# A nanobody against Barnesiella 7,8-dihydroneopterin aldolase

An aspartate on a helix of the target, 7,8-dihydroneopterin aldolase from Barnesiella, sits at the centre of this site, hydrogen-bonded along the backbone of the nanobody's CDR2 loop. CDR1 and CDR3 meet neighbouring residues of the same helix. All structures and binding outcomes here come from computation, and none has been measured.

Target sequence: MRTSIHIGALRFYAHHGVLPQEQKVGNYFKVETTLYTDFSRALVTDELTDTLNYAEVCQIISDEMAIPSRLLEHVAGRIINSLRSHYPQITGGRLIVTKEKPPIPGDIRDVSVIVEW

Starting nanobody: QLQLVESGGGLVQAGGSMRLSCAASGTIIGYRMGWHRQAPGKQRELVARIGYVRTYYDDSVKGRFTISRDNTKNTVYLQMNSLKVEDTAVYYCAANSSLRTTTPDDFIYWGQGTQVTVSS

Predicted structure:
């Protein structure tokens, strides 16, 4: 049996970006993640201690999104490092960080960086 | 509704230390917590913020103040060391859900404040 927790896109107002205007004004970002962890005991025990607390995961993501980075890759790295450091039981995952309406010429709705590990 | 009550303020000599406490009426798990201060004639300003694992400090207090939280006691602390006369203010505990989409400095629950007076 393989188990995972998926957190659908969380939306944040944040100040990530390389341009000074982005850093000052800010933009909307989304974070979506799937985390592999063995919660097979919780299927039986119904105990919070037997699973990964997704409310805490969301709080960690929020913490990192509140600190500006120049690159989406960098903020993605900080989120992954923080999650893995706090939850050694995470064995792998997928993280998507999206910047909405990036300041790029053209009709680009959003840009995402995707990290799988 | 989360209710917040500050304590620990008072009079202290410059160079001294003081610890403020903020007791919450319920769990603070899931909340970003902060300390703000308002000096006479000035606007309220963020002093320190604590999320789940990350802290932020205003440049004027870095290295002197430490924010911490005890989720089992639903309490947030501000340890203030090397106090200066300029730190004289009413200090307010504040909270907001860490899952809101607003900016990290947007707080909606507020305590009534505790006076800190630093004398030279």
């Amino acid at each position: 049996m393989r188990t995972s927790i998926h957190i659908g896109a969380l939306r944040f107002y944040a100040h990530h970006g390389v341009l000074p205007q982005e850093q000052k004004v800010g933009n909307y970002f989304k974070v979506e993640t799937t985390l592999y962890t063995d919660f097979s005991r919780a299927l039986v025990t119904d105990e919070l201690t037997d699973t990964l607390n997704y409310a805490e995961v969301c709080q960690i993501i929020s913490d990192e999104m509140a600190i500006p980075s120049r690159l989406l890759e960098h903020v993605a790295g900080r989120i992954i490092n923080s999650l893995r450091s706090h939850y050694p039981q995470i064995t792998g995952g997928r993280l998507i960080v999206t910047k909405e309406k990036p300041p790029i010429p053209g009709d680009i709705r959003d840009v995402s960086v995707i990290v799988e590990w | 509704q989360l209710q917040l009550v500050e304590s620990g303020g008072g009079l202290v000599q410059a160079g001294g230390s003081m610890r403020l406490s903020c007791a919450a009426s319920g769990t603070i798990i899931g909340y970003r917590m902060g300390w703000h201060r308002q000096a006479p004639g000035k606007q309220r300003e963020l002093v320190a913020r604590i999320g789940y694992v990350r802290t932020y400090y205003d440049d004027s207090v870095k290295g002197r103040f430490t924010i911490s939280r005890d989720n089992t006691k639903n309490t947030v602390y501000l340890q203030m060391n090397s106090l200066k006369v300029e730190d004289t203010a009413v200090y307010y505990c504040a909270a907001n859900s860490s899952l809101r989409t607003t900016t990290p400095d947007d707080f909606i629950y507020w305590g009534q404040g505790t006076q800190v007076t630093v004398s030279s």

Numbering runs sequentially along each chain and follows no antibody scheme. Each candidate makes replacements in the parent sequence, meaning the best nanobody so far, and is compared with it.

## CDR2 and its neighbours around target Asp63

In CDR2, the binder's Gly51 only grazes target Asp63. Would Gly51Ala help or hurt the interaction with the target?

Prediction: Hurt. The candidate has no reliable modelled position on the target. Even a methyl group may crowd this spot, or the loop may need a backbone shape that glycine adopts most easily. Gly51 stays.

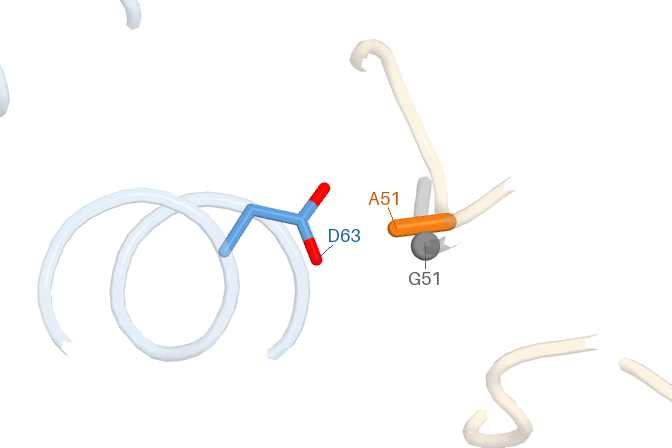
Gly51Ala beside target Asp63, with the old side chain in gray, the new one in orange and target residues in blue. Throughout, dashed lines are the polar contacts of just the one model drawn; the discussion ignores those that don't recur across predictions.

Tyr31 in CDR1 lightly touches target Gln59, much as Gly51 touches Asp63. What does Tyr31Ile/Gly51Lys do to binding?

Prediction: It weakens binding greatly, leaving no trustworthy arrangement of the complex. Lysine is a plausible culprit, given the result with alanine, but its effect cannot be separated from that of Tyr31Ile. Neither is kept.

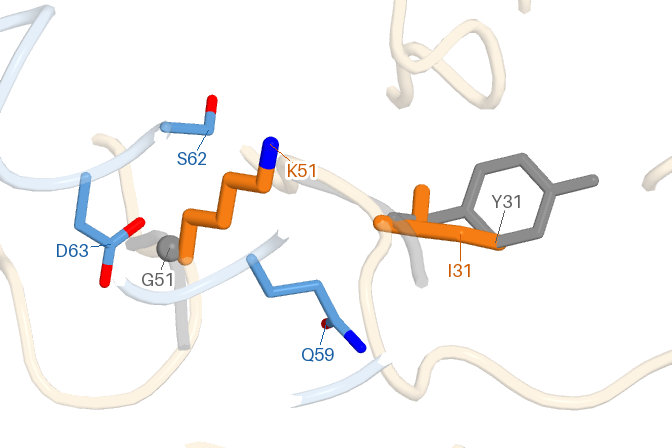
Tyr31Ile/Gly51Lys laid onto the parent's pose, with target Gln59, Ser62 and Asp63.

Arg54 in CDR2 forms a salt bridge with target Glu64 and a backbone hydrogen bond to Asp63. It rests against both and Ile67, close to the target's like-charged Arg78. Thr103 in CDR3 skims target Tyr13. Might the Arg54Leu/Thr103Phe variant be expected to bind the target more poorly?

Prediction: Yes, poorer binding is expected, and the placement is too uncertain to show contacts. Losing the salt bridge may outweigh any relief from charge repulsion, though the bulky phenylalanine could also contribute. The parent sequence stands.

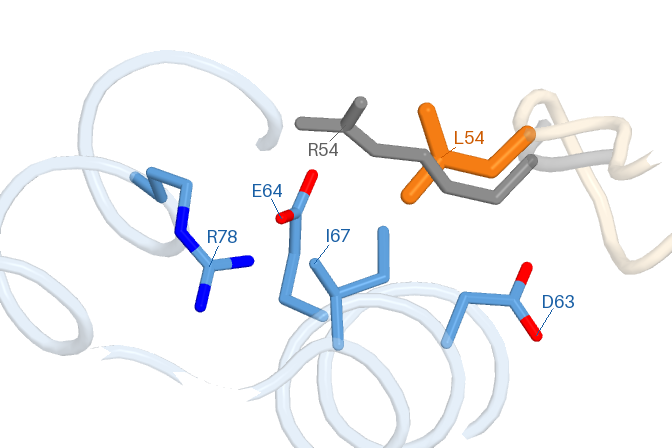
Arg54Leu with target Asp63, Glu64, Ile67 and Arg78.

Tyr52 in CDR2 lies across target Glu56, Gln59 and Ile60, hydrogen-bonding to Glu56 and, through its backbone, to Asp63. Ile29 in CDR1 just reaches Gln59. Is the Ile29Ser/Tyr52Ser variant predicted to be the better binder here?

Prediction: No, worse, with no dependable binding geometry. Serine probably cannot cover the helix as the aromatic ring does, although removing Ile29 might also unsettle CDR1. Both replacements are dropped.

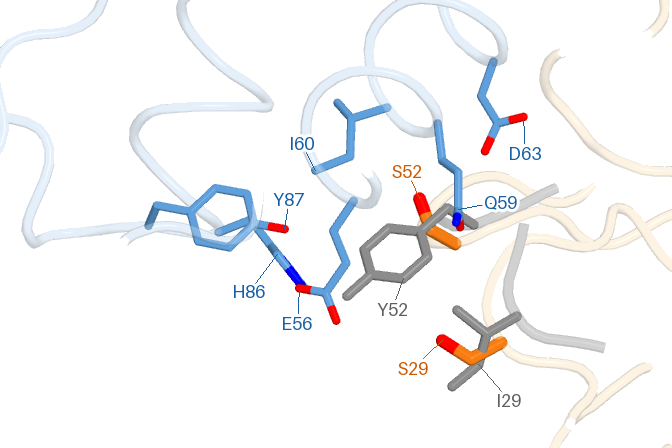
Ile29Ser/Tyr52Ser with target Glu56, Gln59, Ile60 and Asp63.

Val53 in CDR2 sits against target Asp63 and hydrogen-bonds to it through the backbone. Would Val53Tyr help or hurt the interaction with the target?

Prediction: Help. Tyr53 keeps those contacts, extends to target Ile60 and His86, and hydrogen-bonds to Glu64 and Ser82. The binder's Arg54 is also no longer close to target Arg78. A ring tipped with a hydroxyl seems well suited to this partly nonpolar, partly polar patch. Val53Tyr enters the parent sequence.

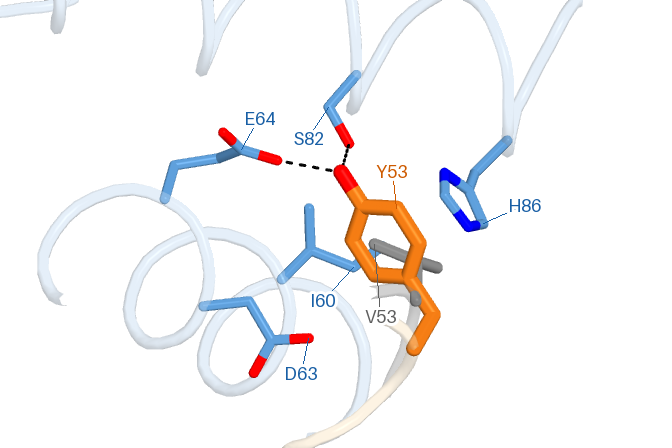
Val53Tyr among target Ile60, Asp63, Glu64, Ser82 and His86.

With Tyr53 in place, the binder's Gly51 still makes only marginal contact with target Asp63. What does Gly51Leu do to binding?

Prediction: It weakens binding sharply, and the nanobody cannot be placed with confidence. A branched hydrophobic side chain may need more room than this part of CDR2 offers. Glycine is retained.

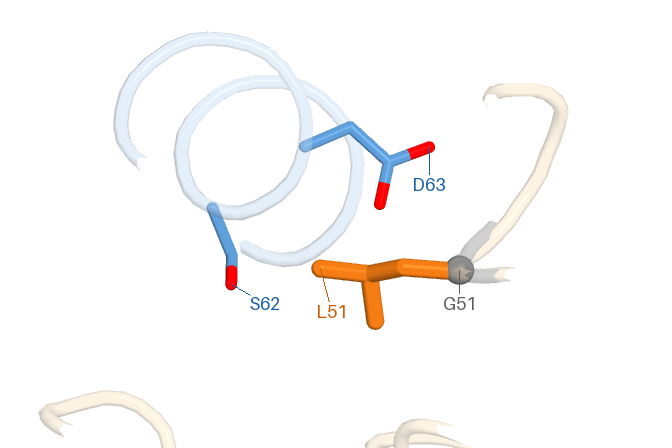
Gly51Leu superimposed on the parent's pose, beside target Ser62 and Asp63.

## CDR3 and the target's strands

Thr101 in CDR3 brushes target Tyr13. Might the Thr101Val variant be expected to bind the target more poorly?

Prediction: No; it should bind better. Val101 settles against Arg11, Phe12 and Tyr28 on the target's strands. Valine has nearly the shape of threonine, with a methyl in place of the hydroxyl, which probably suits the aromatic rings and the hydrocarbon stretch of arginine. Thr101Val is carried forward.

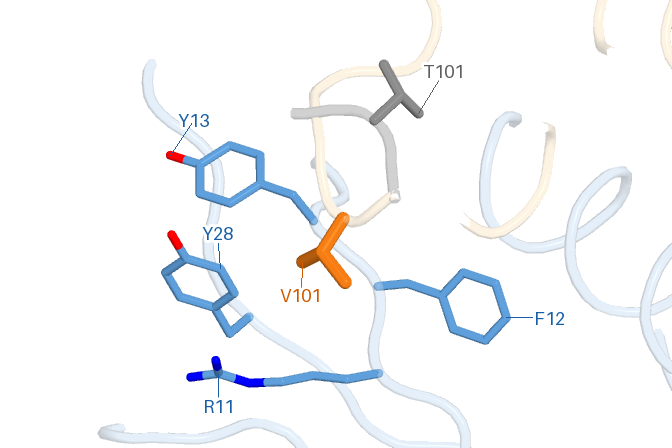
Thr101Val with target Arg11, Phe12, Tyr13 and Tyr28.

Leu99 in CDR3 now nestles against target Phe12 and Cys58, while Val101 covers Arg11, Phe12 and Tyr28. Is the Leu99Met/Val101Ala variant predicted to be the better binder here?

Prediction: No, worse. Met99 keeps leucine's partners and adds target Leu10, but Ala101 makes only glancing contact with Arg11, Phe12, Tyr13 and Tyr28. Thinner packing at position 101 is a likely explanation, though the more flexible methionine may carry its own cost. Leu99 and Val101 remain.

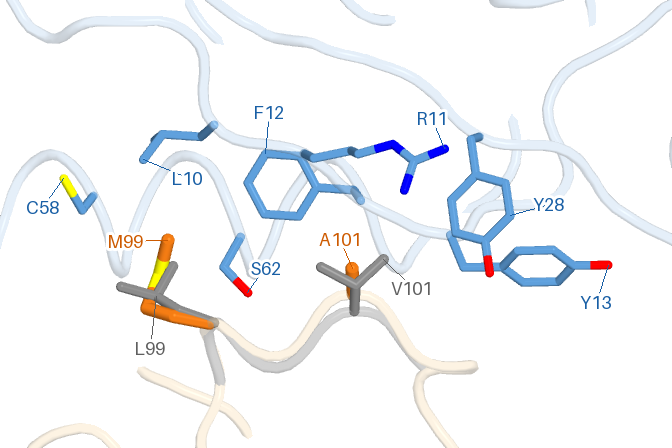
Leu99Met/Val101Ala with target Leu10, Arg11, Phe12, Tyr13, Tyr28 and Cys58.

## Along the target helix from Glu56 to Ala66

Arg32 in CDR1 hydrogen-bonds to target Ser62. Would Arg32Phe help or hurt the interaction with the target?

Prediction: Hurt, and by a wide margin. Phe32 lies against target Ser62, Asp63 and Ala66, but its ring cannot supply the hydrogen bond. The binder's Leu99 and Val101 also lose their packing against target Phe12, suggesting that the disturbance spreads to CDR3. Arg32 stays.

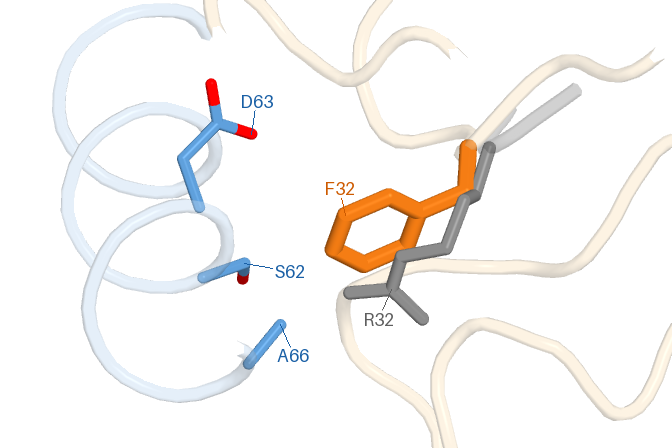
Arg32Phe beside target Ser62, Asp63 and Ala66.

The binder's Tyr52 still spans target Glu56, Gln59 and Ile60, with its backbone bonded to Asp63. What does Tyr52Ser alone do to binding?

Prediction: It weakens binding greatly. Ser52 keeps the backbone bond and adds another hydrogen bond to Asp63, but its packing shrinks to Gln59. Elsewhere in the binder, Arg54 gains packing against target Glu64, while Gly30 loses its backbone bond to Gln59. The new contacts apparently cannot make up for the ring's broad coverage, and Tyr52 is retained.

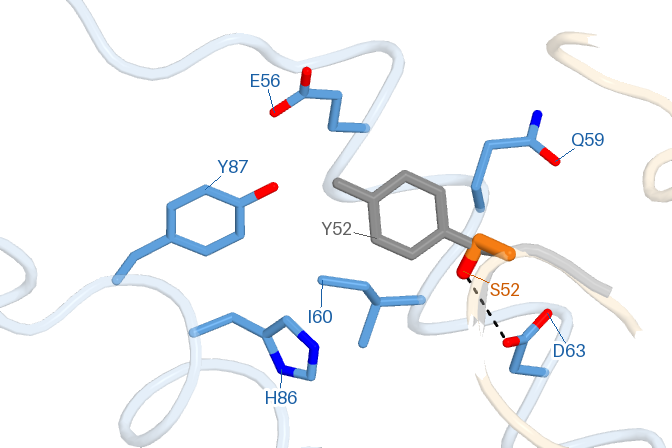
Tyr52Ser with target Glu56, Gln59, Ile60, Asp63, His86 and Tyr87.

Pro104 in CDR3 rests on target Ala66. Might the Pro104Leu variant be expected to bind the target more poorly?

Prediction: Yes, far poorer binding is expected. Leu104 still meets Ala66, yet the binder's Leu99 and Val101 no longer press against target Phe12. Proline restricts the backbone, so it may serve mainly to hold CDR3 in a shape that presents those side chains. The replacement is discarded.

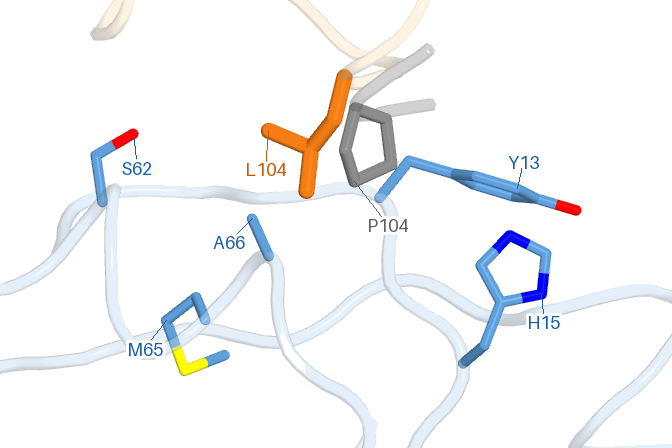
Pro104Leu with target Tyr13, His15, Ser62, Met65 and Ala66.

Back in CDR2, Gly51 remains at the edge of contact with target Asp63. Is the Gly51Ser variant predicted to be the better binder here?

Prediction: No, much worse, and no convincing complex emerges. A small polar side chain thus fares poorly, as the nonpolar ones do, pointing to a need for glycine's minimal size or backbone freedom. The parent sequence is unchanged.

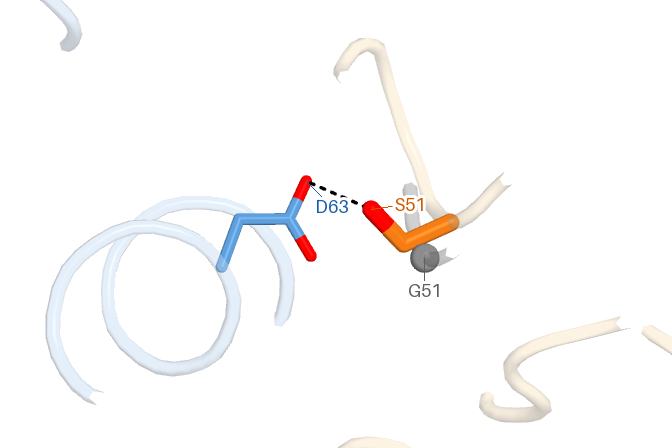
Gly51Ser next to target Asp63.

In CDR3, Ser98 makes a backbone hydrogen bond to target Ser62, and Thr103 now leans on target Tyr13. Would Ser98Ala/Thr103Pro help or hurt the interaction with the target?

Prediction: Help. Ala98 and Pro103 keep the same partners, so the contacts do not explain the gain. Proline may stiffen the loop, and a backbone bond needs no serine hydroxyl, but neither replacement can be credited separately. Both join the parent sequence.

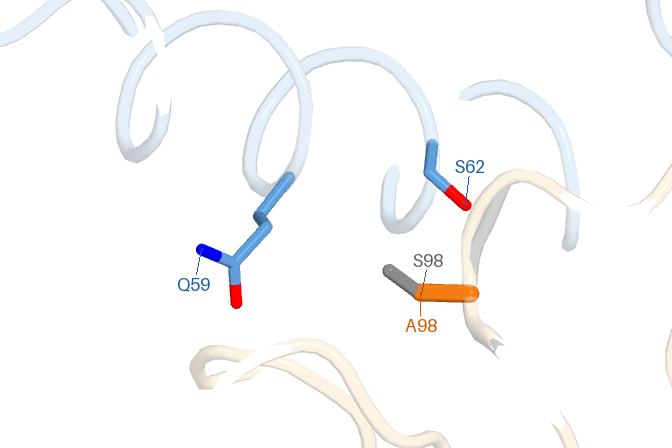
Ser98Ala beside target Gln59 and Ser62.

## Around target Asp63, Glu64 and His86

The binder's Tyr53 lies against target Asp63 and His86, hydrogen-bonding to Glu64 and Ser82 and, through its backbone, to Asp63. The backbone of Ala98 bonds to target Ser62. What does Tyr53Phe/Ala98Val do to binding?

Prediction: It weakens binding severely. Phe53 keeps its backbone bond and contacts target Ile60 and His86, but has no hydroxyl for Glu64 and Ser82. Val98 loses its bond and only skims target Gln59 and Ser62. The binder's Leu99 loses its packing against Phe12 and Cys58, although Tyr52 regains a hydrogen bond to Glu56. The missing hydroxyl and crowding at position 98 could both matter, and neither replacement is kept.

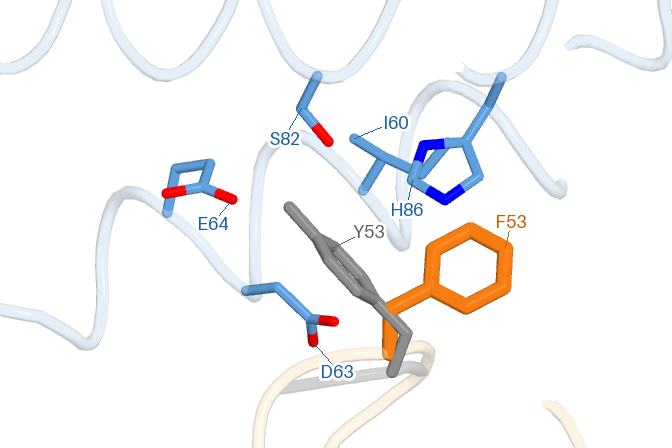
Tyr53Phe among target Ile60, Asp63, Glu64, Ser82 and His86.

The binder's Gly51 sits just within reach of the target's negatively charged Asp63. Might the Gly51Arg variant be expected to bind the target more poorly?

Prediction: Yes, much poorer binding is expected, with no reliable placement. An opposite charge nearby is presumably of little use if the loop cannot accommodate a side chain here. Gly51 stays.

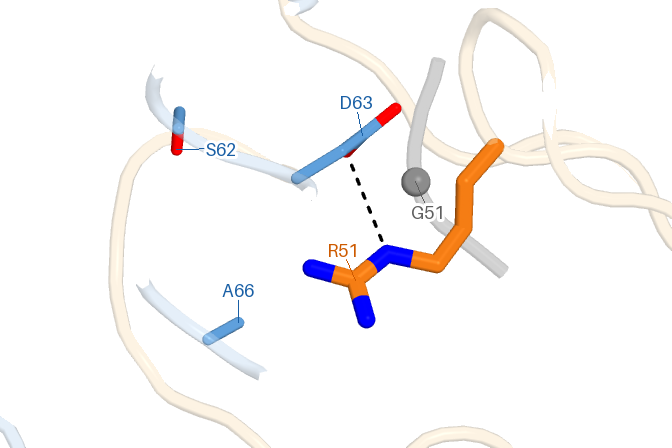
Gly51Arg overlaid on the parent's pose, with target Ser62, Asp63 and Ala66.

In CDR2, Tyr53 hydrogen-bonds to target Glu64 and Ser82, while Arg54 forms a salt bridge with Glu64 and lies along Asp63 and Ile67. Is the Tyr53Phe/Arg54Thr variant predicted to be the better binder here?

Prediction: No, far worse. The backbone bonds to target Asp63 survive, and Phe53 meets Ile60 and His86. Thr54 touches Asp63 and Ile67 and adds a hydrogen bond to Asp63, while the binder's Tyr52 gains one to Glu56. However, the bonds to Glu64 and Ser82 are gone, which probably outweighs these gains. Each replacement's share is unknown, and both are dropped.

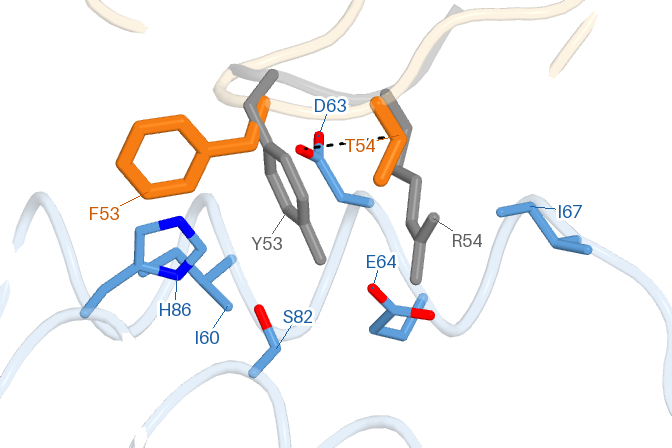
Tyr53Phe/Arg54Thr with target Ile60, Asp63, Glu64, Ile67, Ser82 and His86.

## The whole interface

The best design carries Val53Tyr/Ser98Ala/Thr101Val/Thr103Pro. It is predicted to bind far better than the starting nanobody, and its interface is modelled with confidence.

Final nanobody: QLQLVESGGGLVQAGGSMRLSCAASGTIIGYRMGWHRQAPGKQRELVARIGYYRTYYDDSVKGRFTISRDNTKNTVYLQMNSLKVEDTAVYYCAANSALRVTPPDDFIYWGQGTQVTVSS

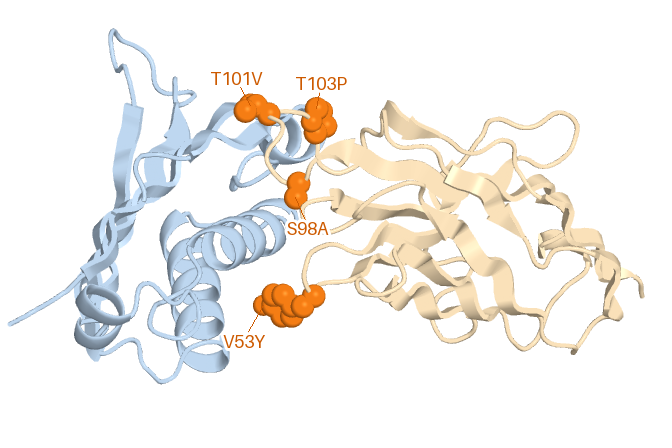
The final complex, with the target in pale blue, the binder in pale orange and side chains that differ from the start as orange spheres.

The predictions favor a CDR2 whose backbone grips target Asp63 at positions 52 to 54. Tyr52 supplies a broad ring across the helix, Tyr53 a ring with a hydroxyl for target Glu64 and Ser82, and Arg54 a positive charge for Glu64. In CDR1, Gly30 and Arg32 provide hydrogen bonds to target Gln59 and Ser62.

In CDR3, they favor the aliphatic Leu99 and Val101 around target Phe12, a small residue at 98, and proline at 104. Proline at 103 is supported only in combination with Ala98.

They argue against replacing Gly51, since every candidate with a side chain there fares worse. They also disfavor shrinking Tyr52 to serine, putting phenylalanine at 32 or leucine at 104, and combinations that strip target Glu64 of its polar partners, even when new contacts appear in exchange.